# Designing a minibinder against a Moraxella inhibitor I9 domain-containing protein

The target is an inhibitor I9 domain-containing protein from Moraxella.

Target sequence: MKYLLLIPIIVLTACVNIHHKSGNKKSQMTQTAQSDIFIIYFDKDKKDNLLTHINHYHDEIVYLYDNINAVAVKITATDLNKKVQSYQAIDGVLQITKNEMVQLH

Starting binder: GEVKKYTYIPPKEELGLSNKETALKVMREIKEKFSELKHKSLRAQKIPYPEVGKTGWLALIDVSKNFSEEKMKQILEIGKKYRIDIEIEILQ

Every structure and binding outcome described here is a computed prediction, not a measurement.

## Trial 1: K46L and E89Q

The first trial changes the binder's K to L at position 46 and E to Q at position 89. Predicted affinity for the target worsens.

In the starting design, K46 on strand 2 pairs its backbone with the target's E100 and forms a salt bridge to it, while E89 on strand 4 hydrogen bonds to the target's Y63. Leucine cannot supply that salt bridge, which may be the cost, but the variant has no reliable pose to inspect. The starting design remains the current lead.

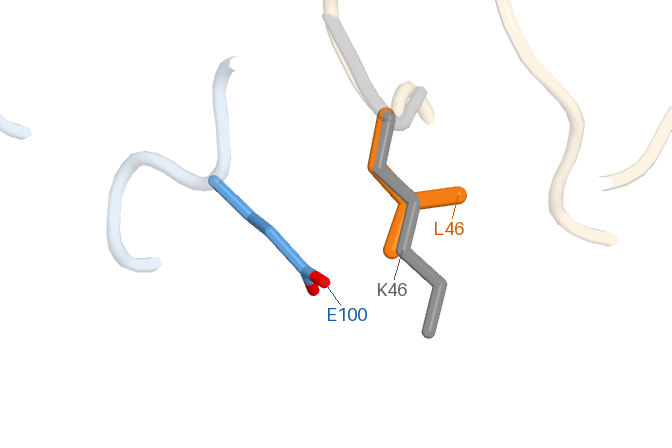
K46L beside the target's E100, with the variant laid onto the earlier pose, the old side chain in gray, the new one in orange and the target in blue. Only one of the repeated predictions is pictured each time, with dashes for its possible hydrogen bonds; only those that persist from model to model count as bonds in the text.

## Trial 2: M27L and Q45R

With M to L at position 27 and Q to R at position 45, the binder is predicted to perform worse against the target than the current lead.

M27, on helix 1, rests against the target's L104. Q45, on strand 2, lies against the target's I39 and M101 and hydrogen bonds to N99 and the backbone of E100. A long, charged arginine may fit that niche poorly, though the variant's placement is uncertain.

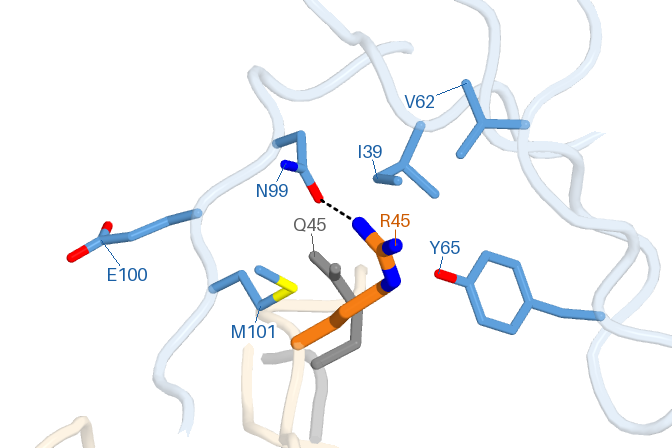
Q45R among target residues including I39, N99, E100 and M101.

## Trial 3: R43E and L60F

After R to E at position 43 and L to F at position 60, the modelled interface is plausibly less stable.

The binder's R43, on strand 2, leans on the target's M101, and L60, on strand 3, meets the target's Y63 and Y65. Glutamate shortens the first side chain and reverses its charge, while phenylalanine could crowd the tyrosines. Without a trustworthy pose, both explanations are guesses.

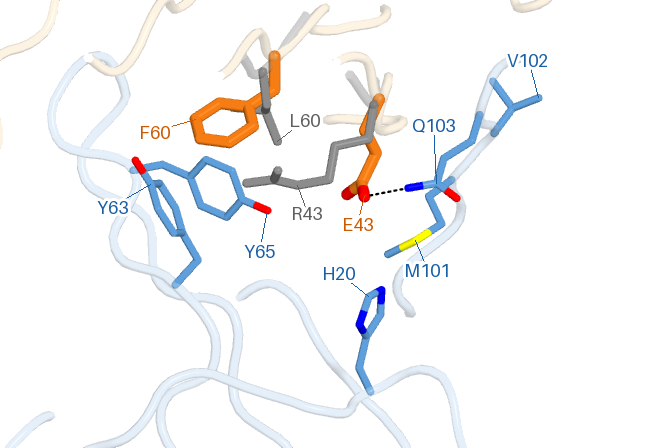
R43E and L60F with target residues including Y63, Y65 and M101.

## Trial 4: Q45N and I47Q

Changing Q to N at position 45 and I to Q at position 47 is likely detrimental to predicted binding, relative to the current lead.

Both sit on the binder's strand 2. Asparagine may be too short to reproduce glutamine's hydrogen bonds, and position 47 turns polar where it had made a hydrophobic contact with the target's I68. The variant cannot be placed with confidence.

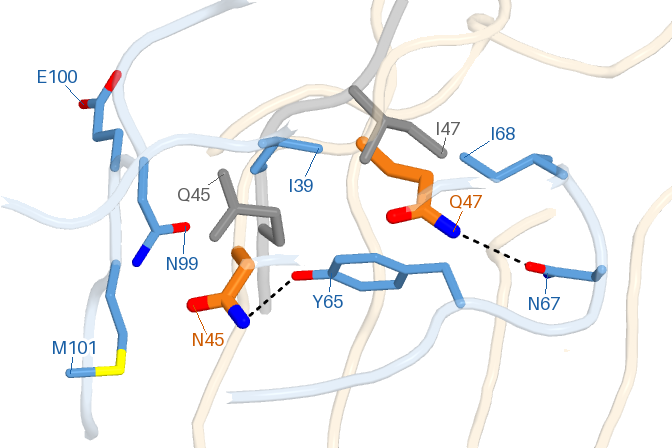
Q45N and I47Q near target residues including I68, N99 and M101.

## Trial 5: P48F and D85A

Next come P to F at position 48 and D to A at position 85. Predicted affinity improves.

On strand 2, P48 simply touched the target's Y41. F48 contacts both Y41 and the target's Q95, and adds a backbone hydrogen bond to Y41. Phenylalanine offers a broad ring and the backbone NH that proline lacks, which plausibly suits this site. Further along the strand, the binder's L42 gains backbone pairing with the target's L104.

There are losses too: A85, on strand 4, gives up aspartate's hydrogen bond to the target's N67, and the binder's K5 loses its salt bridge to the target's D66. Neither substitution is tested alone, and both carry forward in the new current lead.

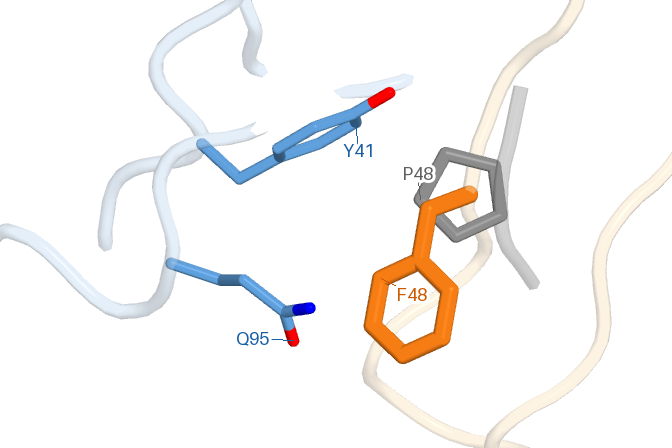
P48F beside the target's Y41 and Q95.

## Trial 6: A44M and L58A

The variant with A to M at position 44 and L to A at position 58 is predicted to perform far worse than the current lead.

The binder's A44 pairs backbone to backbone with the target's V102, and L58, on strand 3, rests on the target's Y65. Methionine might crowd the paired strands, while alanine removes most of the surface offered to the tyrosine. No dependable pose emerges to separate these possibilities.

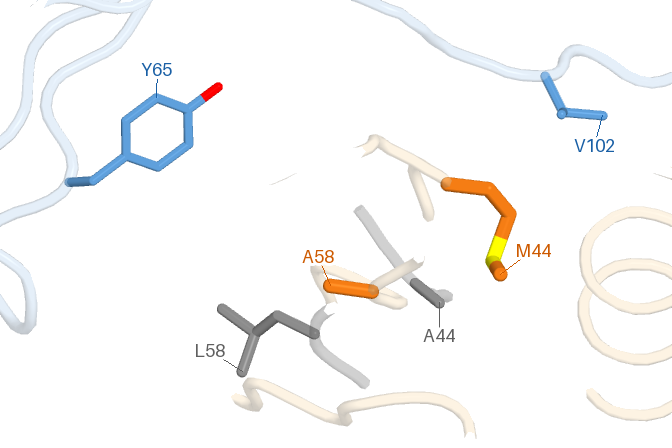
A44M and L58A with the target's Y65 and V102.

## Trial 7: R28K and E87W

Following R to K at position 28 and E to W at position 87, the computed interface is plausibly less stable.

On helix 1, R28 lay against the target's L104, which K28 only grazes. On strand 4, E87 hydrogen bonded to the target's Y63 and the backbone of D66, whereas W87 contacts the target's V62 in a shifted pose. The binder's R43 and Q45 find new hydrogen bonds, but K5 and T7 lose theirs to the target's L64 and N67. A bulky indole seems a poor replacement for a carboxylate in this polar network.

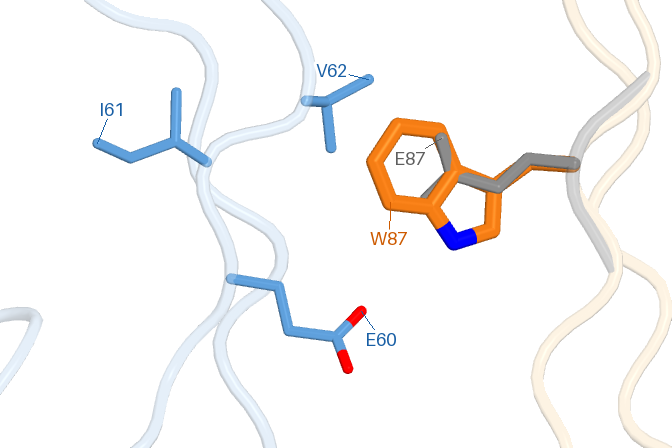
E87W near the target's E60, I61 and V62, with the old binder laid onto the new pose.

## Trial 8: Q45R and F48P

Substituting Q to R at position 45 and F to P at position 48 is predicted to be strongly detrimental to binding.

Q45 had hydrogen bonded to the target's N99, and restoring proline removes the ring that met the target's Y41 and Q95. The variant has no credible pose. Arginine at 45 also appeared in an earlier losing pair, so the drop cannot be assigned to proline alone.

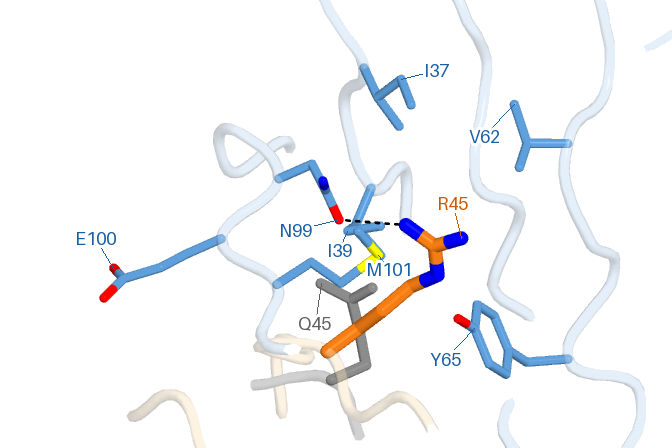
Q45R among target residues including Y65, N99 and M101.

## Trial 9: Q45E and K46D

This trial takes Q to E at position 45 and K to D at position 46. Predicted affinity falls.

The binder's E45 hydrogen bonds to the target's Y65 and N99, and D46 keeps the backbone pairing with the target's E100. However, the salt bridge at 46 becomes a close approach of negative charges. That repulsion is a reasonable suspect, even though the binder's K20 picks up a salt bridge to E100.

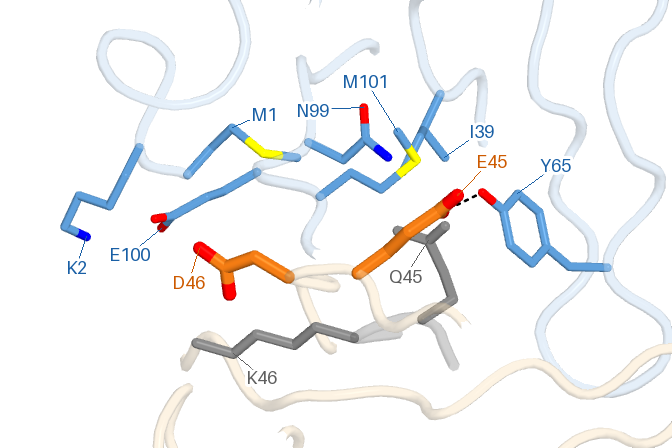
Q45E and K46D with target residues including Y65, N99 and E100.

## Trial 10: H39N

With H to N at position 39, the binder is predicted to perform about on par with the current lead.

Neither side chain holds a lasting target contact from this loop position, which fits the neutral result. The current lead keeps its histidine.

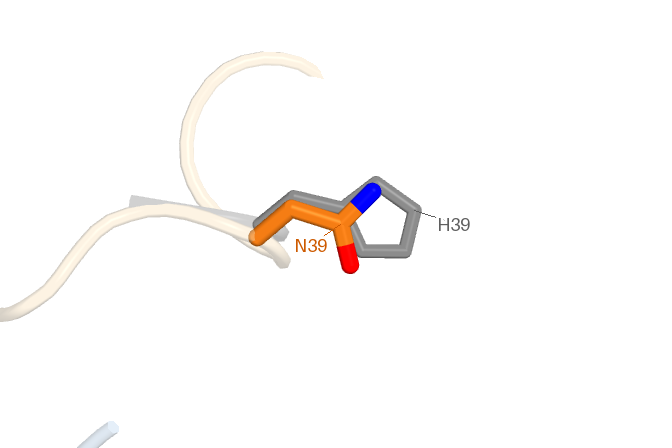
H39N, with no target residue near enough to draw.

## Trial 11: A44I and W57N

After A to I at position 44 and W to N at position 57, the modelled interface is plausibly far less stable.

The binder's I44 retains the backbone bond to the target's V102. On strand 3, W57 had covered the target's E100 and V102, but N57 makes no persistent contact. Losing that broad aromatic surface is the more visible explanation, although isoleucine may contribute.

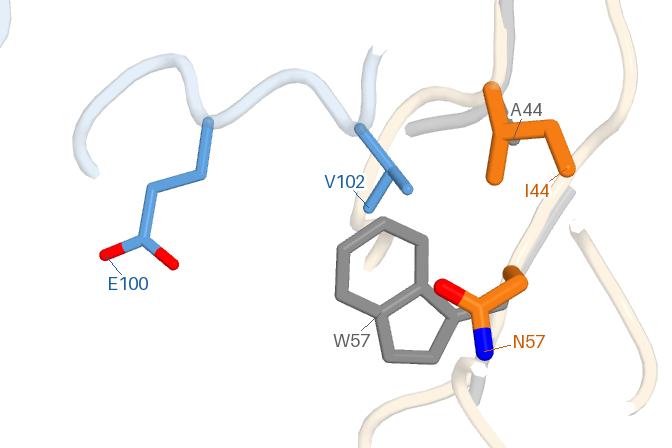
A44I and W57N beside the target's E100 and V102.

## Trial 12: Q45F and Y49V

Changing Q to F at position 45 and Y to V at position 49 is expected to be highly detrimental to binding.

F45 touches the target's N99 and M101, but its ring cannot replace glutamine's hydrogen bond. V49, also on strand 2, loses tyrosine's faint contact with the target's I68. Hydrogen bonds from the binder's T7 and L42 to the target's N67 and L104 vanish too, suggesting a disturbance across the interface.

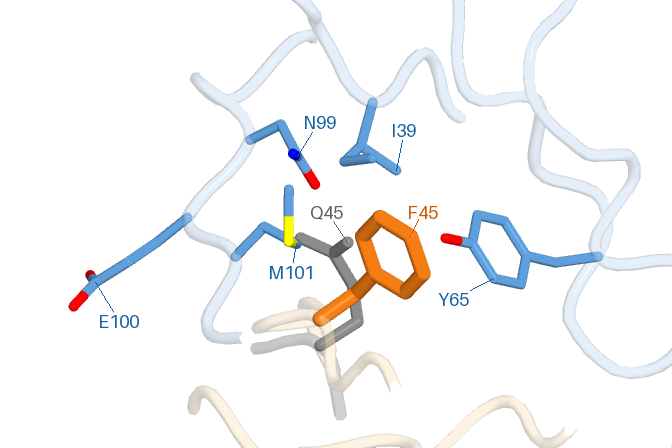
Q45F among target residues including Y65, N99 and M101.

## Trial 13: I9L

Here the only substitution is I to L at position 9. Predicted affinity improves.

In the loop after strand 1, I9 only brushed the target's N67 and I68, while L9 settles against N67. The binder's T7, M27 and H39 also gain contacts with the target's D66, V102 and L104, respectively. Leucine is the same size but branches farther from the backbone, so the benefit probably comes from shape. L9 joins F48 and A85 in the current lead.

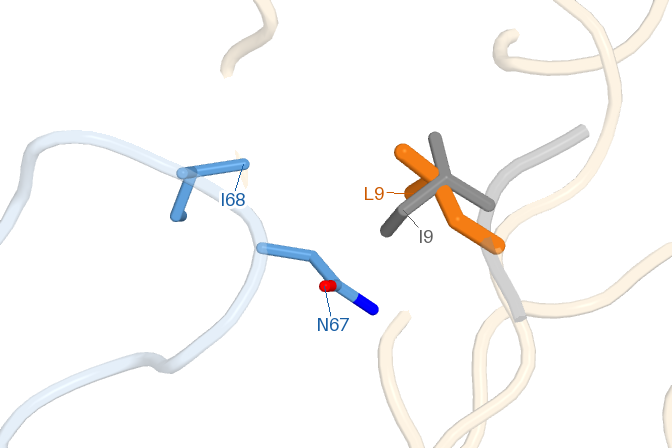
I9L beside the target's N67 and I68.

## Trial 14: M72A

The variant with M to A at position 72 is predicted to perform worse than the current lead.

This helix 2 position has no stable target contact before or after, so direct contacts do not explain the result. The contacts just gained by the binder's T7, M27 and H39 disappear, perhaps because methionine helps support the binder's own fold.

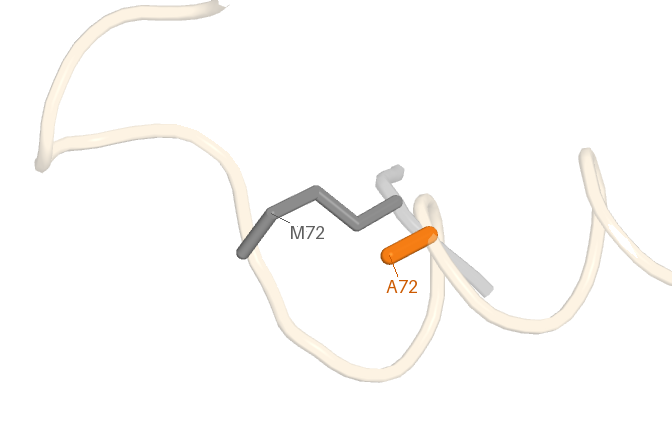
M72A, with no target residue close enough to show.

## Trial 15: L58I and A85D

With L to I at position 58 and A to D at position 85, the modelled interface is plausibly far more stable.

The binder's I58 keeps leucine's contact with the target's Y65. Restoring D85 recovers a hydrogen bond to the target's N67, which also gains a bond from the backbone of the binder's Y8 and a contact with its E87. A carboxylate is a natural partner for asparagine's amide and may help organize this cluster, though the substitutions are not tested separately. Both enter the current lead.

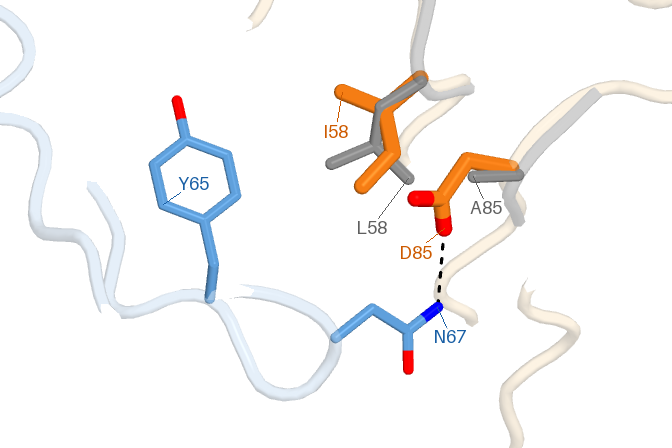
L58I and A85D with the target's Y65 and N67, the old binder laid onto the new pose.

## Trial 16: M27L and R83K

Relative to the current lead, M to L at position 27 with R to K at position 83 is likely detrimental to predicted binding.

M27 sat against the target's L104, which the shorter, branched leucine scarcely reaches. The binder's K31 also loses touch with L104, as do its K20 and W57 with the target's V102. Loop position 83 has no sustained contact either way, so looser packing along helix 1 is a plausible cause.

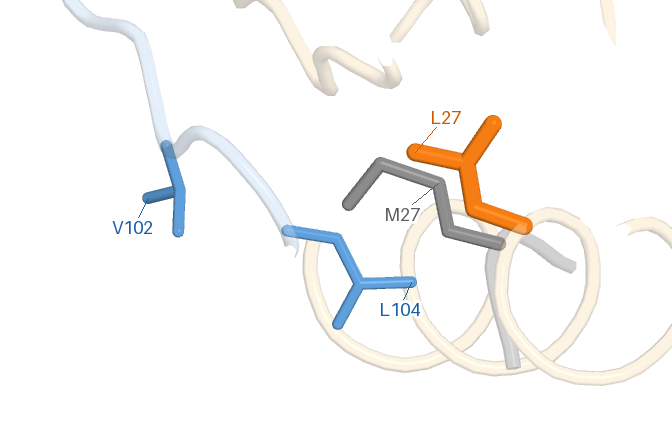
M27L near the target's V102 and L104.

## Trial 17: R43K and L60Y

This trial pairs R to K at position 43 with L to Y at position 60. Predicted affinity drops sharply.

R43 had contacted the target's M101, and L60 the target's Y63. The variant cannot be placed reliably. As in trial 3, an aromatic ring at 60 may be too bulky, or arginine at 43 may offer something that positive charge alone does not.

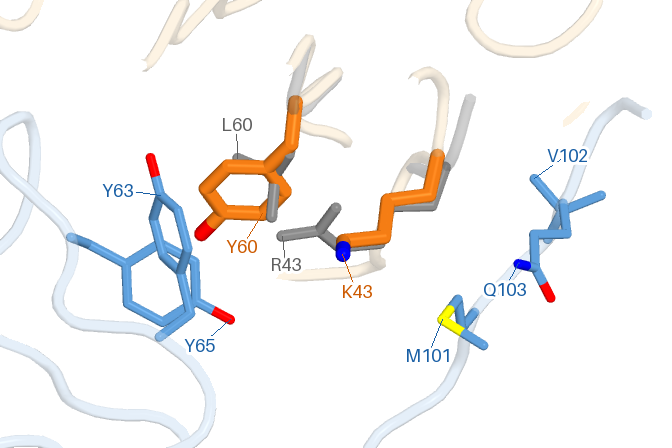
R43K and L60Y near target residues including Y63, Y65 and M101, with the variant laid onto the earlier pose.

## The final design

The best design comes from trial 15: GEVKKYTYLPPKEELGLSNKETALKVMREIKEKFSELKHKSLRAQKIFYPEVGKTGWIALIDVSKNFSEEKMKQILEIGKKYRIDIEIEILQ

It differs from the start by I to L at position 9, P to F at position 48 and L to I at position 58, with position 85 back to aspartate. It is predicted to bind far better than the starting design, through a confidently modelled interface.

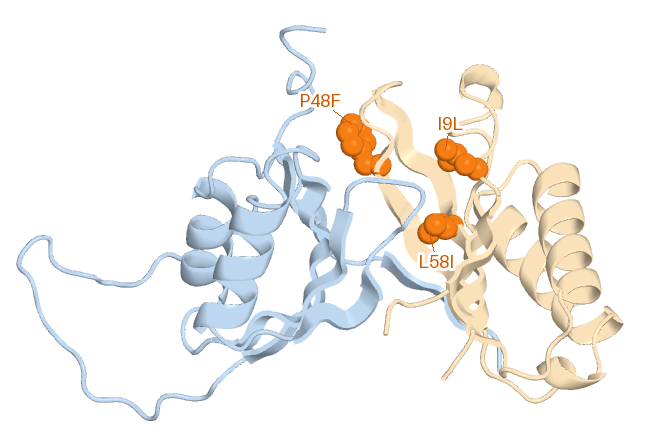
The final complex, with the target in pale blue, the binder in pale orange and side chains that differ from the start as orange spheres.

## What this target wants from a binder

The predictions favor a binder strand that pairs its backbone, at positions 42, 44 and 46, with the target's L104, V102 and E100. Along it, they favor a small residue at 44, a hydrogen-bonding glutamine at 45, a positive charge at 46, a hydrophobic side chain at 47 and an aromatic ring at 48 against the target's Y41. Methionine at 27 and tryptophan at 57 cover the target's L104 and V102.

Around the target's Y63 to N67, they favor polar partners at binder positions 5, 7, 85 and 87, with leucine at 9 against N67 and aliphatic side chains at 58 and 60 against the tyrosines.

They disfavor variants with a negative charge at 46, aromatic bulk at 45, 60 or 87, a replacement for arginine at 43, or much smaller side chains at 57, 58 or 72. Most of these preferences come from paired substitutions, so the evidence for any one position is suggestive, and it is most direct for leucine at 9 and methionine at 72.